# A nanobody against bacterial dihydroorotate dehydrogenase

A surface that mixes aromatic rings, acidic side chains and exposed backbone poses an awkward problem: a binder has to cover the nonpolar parts while compensating the polar groups for the water they lose. This site on bacterial dihydroorotate dehydrogenase presented such a mixture, spread over helices, strands and loops. All structures and binding effects here were computed rather than measured, and they may be mistaken.

Target sequence: MDAEIRLVYVTTPDPDIARAIARDVVAGGLAACANILPGMESLYRWLGKLAQAAETVLILKCRAAGFAALAARVKALHPYDVPCIIALPVSDGTPDYLNWLVRESAGVAMPVDEETM

Starting nanobody: EVQLVESGGGLVQPGGSLRLSCAASGRITKGYALAWYRQAPGKGRELVAGIVRIGVTKYADSVKGRFTISRDNAKNTLYLQMNSLRPEDTAVYYCAAVRLYFGPVDYHDVDAVDYWGQGTLVTVSS

Predicted starting complex, target first:
Amino acid sequence: MDAEIRLVYVTTPDPDIARAIARDVVAGGLAACANILPGMESLYRWLGKLAQAAETVLILKCRAAGFAALAARVKALHPYDVPCIIALPVSDGTPDYLNWLVRESAGVAMPVDEETM
Amino acid sequence: EVQLVESGGGLVQPGGSLRLSCAASGRITKGYALAWYRQAPGKGRELVAGIVRIGVTKYADSVKGRFTISRDNAKNTLYLQMNSLRPEDTAVYYCAAVRLYFGPVDYHDVDAVDYWGQGTLVTVSS
């Protein structure tokens, strides 16, 4: 019975919002880590037109069993009514890294020191 | 429906301080950013500061370091602490709510604002 891992793809309006969400869900143990990639350009269909905007990608990594809780928390924190929160299965990885991911996404909260962030 | 009521405006000398409040009533959901705009005589409305539910803020360059936006989600109240006031800060200040439905919103586009308050006048004059 293997612990399955999810790579969770989230888009946000800017890096500050991505960072705020990341800080919360990583400190809460819902995701083991976050990667924040600014400078993304979105093109999407909206109300019959092609919309275009600058956004930031937030990538989170978590247990498959923890995805529902992570997604609910990300949605609660997210400024959009209907945010992009989707998951990809992780089919393989180096064992030490995957073991670390499982340990650090068990939902165990830690205190966040705002001076070190 | 959302109603926004500003208070705290008045006359203040240059270098002084004021604290504006905005009481929001009705259904403010998580998907609303709250903001302060201002309109000087003869000018259009311009963004002063915005804040989303998680507390991330944005400021116009002209007020950075002098103004602080904050929100109390439990009381449904938005605040603007204005320090080191200058005559060019004289304007009617409006509380605003902006729905972020699906993607980013340009806060400088006043047509993107969903709800406006009635405004509160701030006069900075010696």

Residues are numbered sequentially along each chain, not by an antibody scheme. Each trial made one mutation in the best design so far, called the reference, and was compared with it.

## CDR3 on the target's strands and loop

Trial 1 made F102->I in CDR3, and computed binding went up. The phenylalanine had lain against target Y44, W46 and V82, whereas the isoleucine rested only on W46 in this model. A shrinking footprint does not explain a gain, although the smaller, branched side chain may have been easier to accommodate. I102 was carried forward.

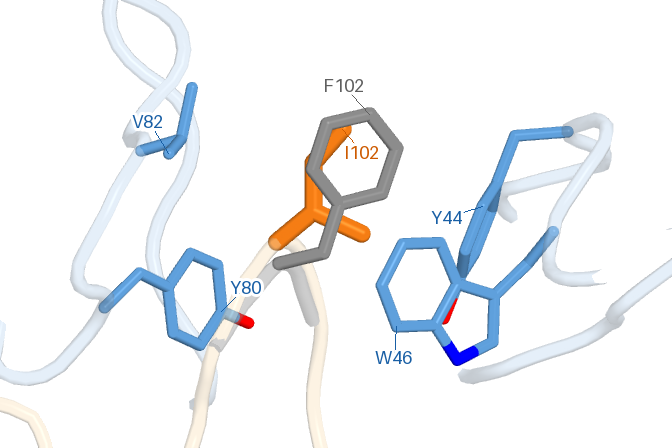
F102->I beside target Y44, W46, Y80 and V82, with the old side chain in gray, the new one in orange and target residues in blue. Only one of the repeated predictions is pictured each time, with dashes for its possible hydrogen bonds; a bond that most other predictions lack is treated as absent in the text.

With Y101->P, in trial 2, the nanobody was predicted to bind worse. The tyrosine had touched target W46, D81 and V82, and its backbone had hydrogen-bonded to the backbones of D81 and V82. The proline could not be placed reliably, but it lacks both a backbone NH and an aromatic ring, so it probably disturbed pairing and packing alike. Y101 stayed.

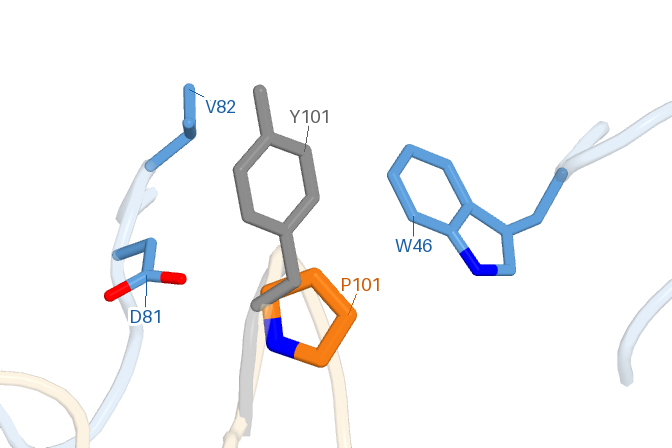
Y101->P with target W46, D81 and V82.

In trial 3, R99->Y raised computed binding. The arginine's salt bridge to target D81 gave way to a tyrosine that both hydrogen-bonded to D81 and leaned against it, while binder Y101 stopped packing there. A neutral donor may have served the carboxylate at a lower cost in shedding water. Y99 joined the reference.

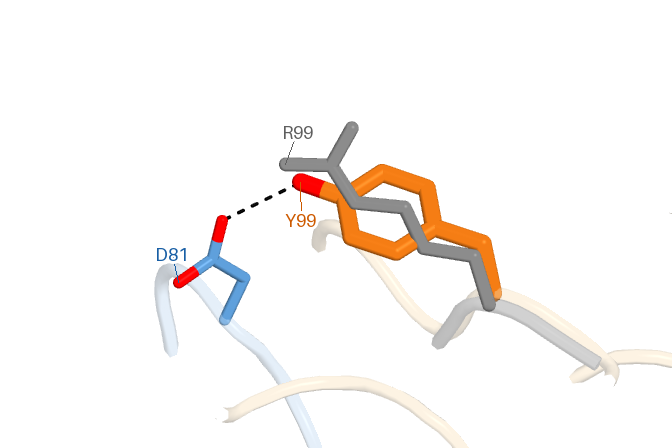
R99->Y next to target D81.

Computed binding went down with L100->T in trial 4. The leucine had covered target P79 and Y80 and paired its backbone with that of D81. Threonine kept the pairing and the Y80 contact, but traded packing on P79 for a hydrogen bond to its backbone. Binder R53 also lost a hydrogen bond to the backbone of target A76. The new polar contact apparently did not repay these losses, and leucine was retained.

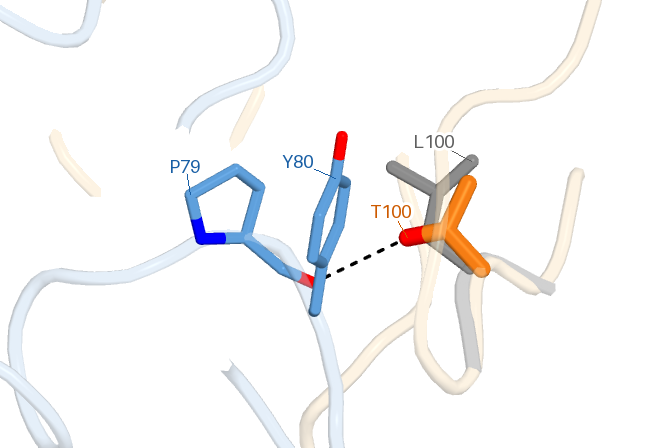
L100->T alongside target P79 and Y80.

## CDR1 and CDR2 around the site

Trial 5 introduced G31->S in CDR1, and this variant was predicted to bind better. Glycine had only grazed target P79, Y80 and D81. Serine settled against D81 and hydrogen-bonded to its backbone, although binder I54 lost contact with target A20. Satisfying a backbone group with so small a side chain plausibly outweighed that loss. S31 was kept.

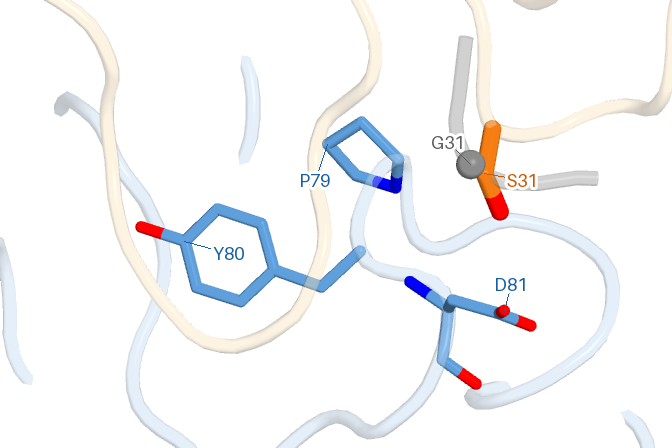
G31->S near target P79, Y80 and D81.

T57->A in CDR2, trial 6, left computed binding about the same. Neither threonine nor alanine made a lasting contact with the target, which fitted the lack of effect. The reference kept T57.

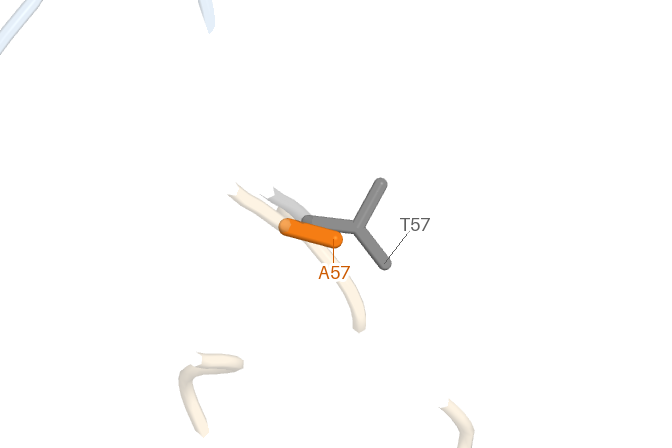
T57->A, with no target residue close enough to be drawn.

## The strand-facing patch and the base of CDR1

In trial 7, I102->M made little difference to predicted binding. In the current reference, the isoleucine reached target Y44, W46 and V82, whereas methionine touched only V82. As with phenylalanine in trial 1, the extent of contact at this position did not track the outcome. I102 remained.

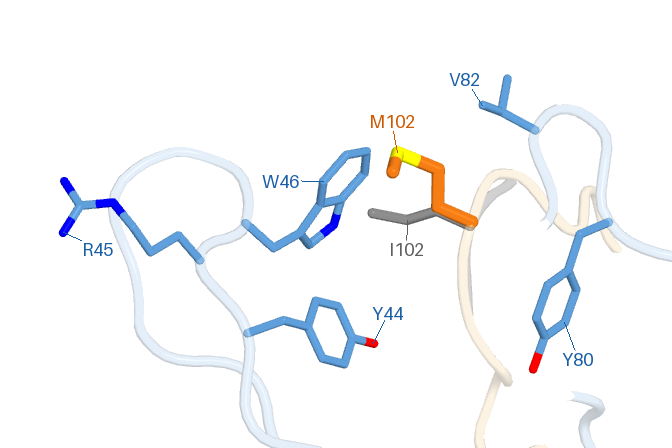
I102->M among target Y44, R45, W46, Y80 and V82.

Computed binding rose with A33->V in trial 8. Neither residue at this CDR1 position touched the target consistently. Elsewhere, binder V52 came away from target P79, and binder P104 from target P13, so the contacts did not account for the gain. Valine may have filled space within the nanobody and adjusted how its loops sat. V33 was carried forward.

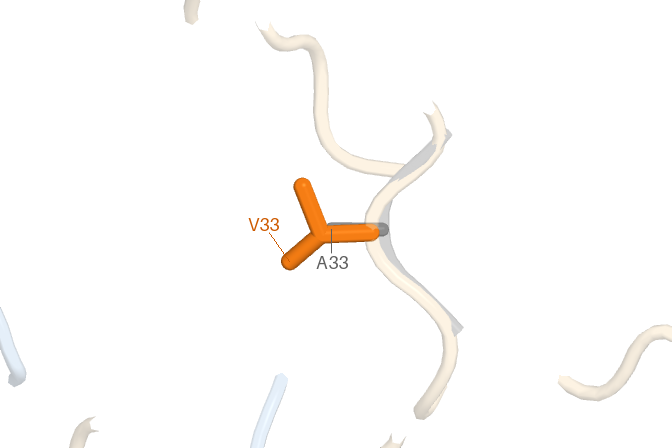
A33->V, with no target residue near enough to show.

The P104->L variant of trial 9 was predicted to bind worse. This CDR3 proline had rested on target A53 and E55. Leucine kept A53, exchanged E55 for P13 and made hydrogen bonds through its backbone to target Y44 and Y80, while binder V52 regained target P79. Since binding was expected to weaken despite these additions, the proline ring may have mattered for holding CDR3 in shape. P104 stayed.

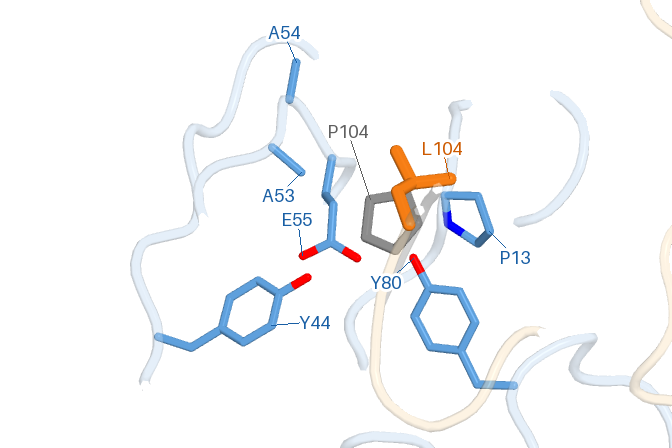
P104->L with target P13, Y44, A53, E55 and Y80.

Trial 10, Y101->F, left computed binding essentially unchanged. Phenylalanine reproduced the tyrosine's packing against target W46 and V82, along with its backbone pairing to D81 and V82. The hydroxyl therefore seemed dispensable, which suggested that the earlier proline had suffered from losing the ring, altering the backbone, or both. The reference retained Y101.

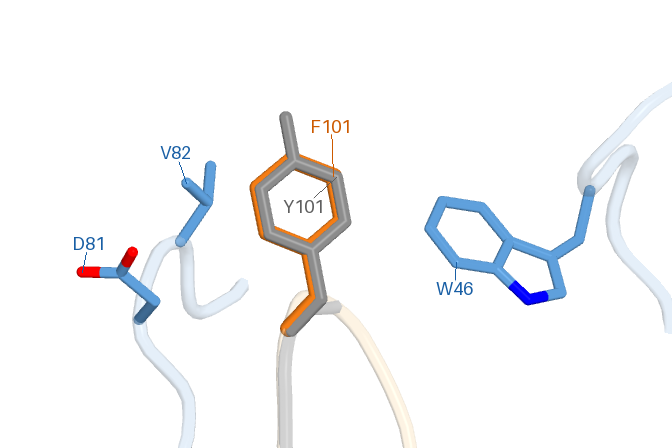
Y101->F beside target W46, D81 and V82.

## The target's helices and adjoining loop

In trial 11, I54->F in CDR2 lowered computed binding. Isoleucine had touched target L77, and phenylalanine extended that contact to A20 and D24. The larger ring may have crowded the helical surface, or screened the D24 carboxylate from water without offering it a partner. I54 was kept.

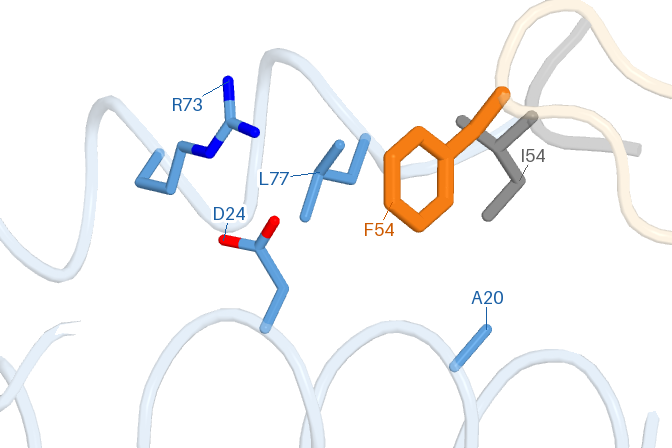
I54->F with target A20, D24, R73 and L77.

With L100->K, in trial 12, the nanobody was predicted to bind far worse. Like leucine, lysine lay against target P79 and Y80 and paired with the D81 backbone, so the contacts alone gave no reason. The likely cost was bringing a charge onto a nonpolar patch. Together with the threonine result, this argued for a hydrophobic side chain, and L100 remained.

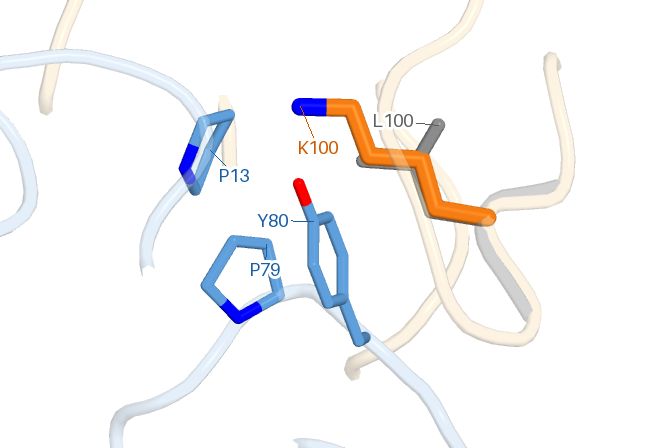
L100->K near target P13, P79 and Y80.

Trial 13 made the reversal Y99->R, and computed binding went down. The salt bridge to target D81 returned in place of the tyrosine's hydrogen bond and packing. Binder S31 also gained a hydrogen bond to D81, and binder Y101 touched it again. The outcome agreed with trial 3, perhaps because partly burying arginine cost more than these contacts repaid. Y99 stayed.

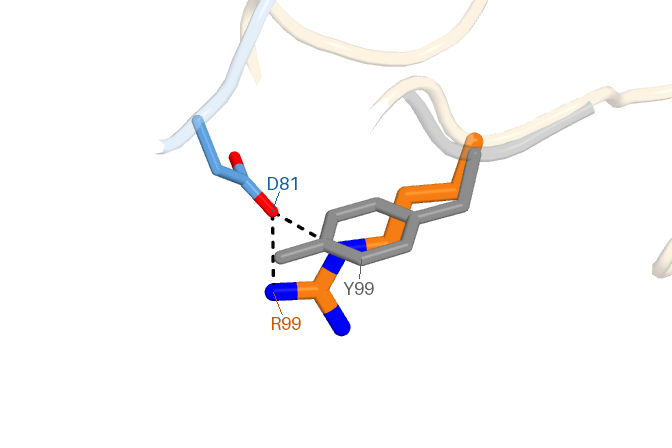
Y99->R next to target D81.

## The CDR3 glycine and the start of CDR2

Computed binding fell sharply with G103->P in trial 14. Glycine had merely brushed target Y44, E55 and Y80. Proline pressed against Y44 and W46, while binder I102 lost target Y44 and binder V52 picked up target P79. Glycine can adopt backbone angles that proline cannot, so the mutation probably distorted CDR3. G103 was retained.

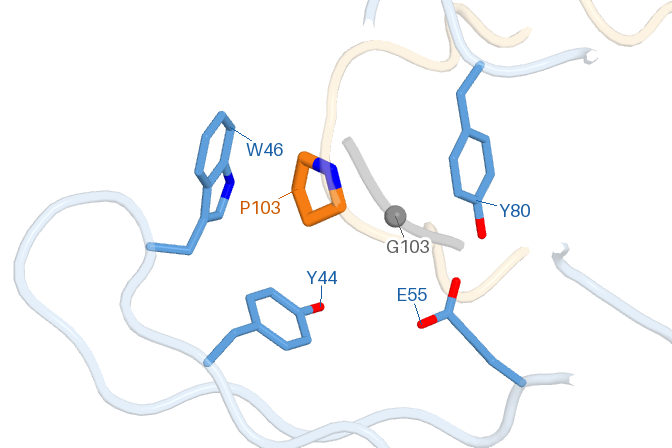
G103->P among target Y44, W46, E55 and Y80.

In trial 15, V52->L gave a variant predicted to bind far worse. Valine had contacted target I17. Leucine touched both I17 and P79, and binder S31 gained a hydrogen bond to the P79 backbone. These additions did not explain the drop, though the longer side chain may have been too bulky for the space. V52 stayed.

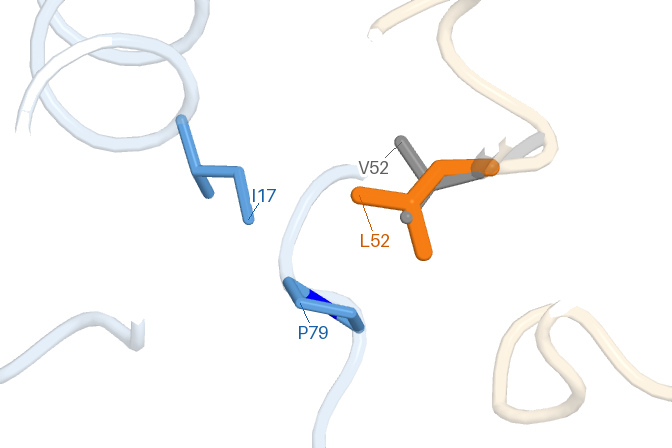
V52->L beside target I17 and P79.

## The interface as a whole

The best design of the series carried G31->S, A33->V, R99->Y and F102->I. It was predicted to bind far better than the start, and its interface was modelled with confidence.

Final nanobody: EVQLVESGGGLVQPGGSLRLSCAASGRITKSYVLAWYRQAPGKGRELVAGIVRIGVTKYADSVKGRFTISRDNAKNTLYLQMNSLRPEDTAVYYCAAVYLYIGPVDYHDVDAVDYWGQGTLVTVSS

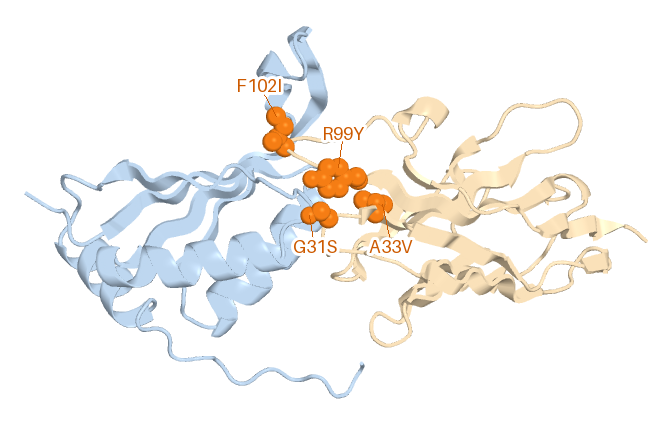
The final complex, with the target in pale blue, the binder in pale orange and side chains that differ from the start as orange spheres.

The predictions favored a binder built around the target loop from H78 to V82. Binder L100 and Y101 paired with its backbone, and binder K30, which was never varied, hydrogen-bonded to the backbones of target K75, H78 and Y80. Target D81 was best served by neutral hydrogen-bonding partners, serine at binder position 31 and tyrosine at 99. Position 100 did best with leucine, and 101 with either tyrosine or phenylalanine.

On the target's strands, the models preferred isoleucine at binder position 102, with methionine about equal, followed by glycine at 103 and proline at 104. On the helices, they favored the binder's compact, branched V52 and I54, alongside the untested V56. Valine at 33 helped without steady contact. The changes they disfavored were a polar or, especially, a charged residue at 100, arginine at 99, proline at 101 or 103, leucine at 104, and extra bulk at 52 or 54, even when the substitution added contacts.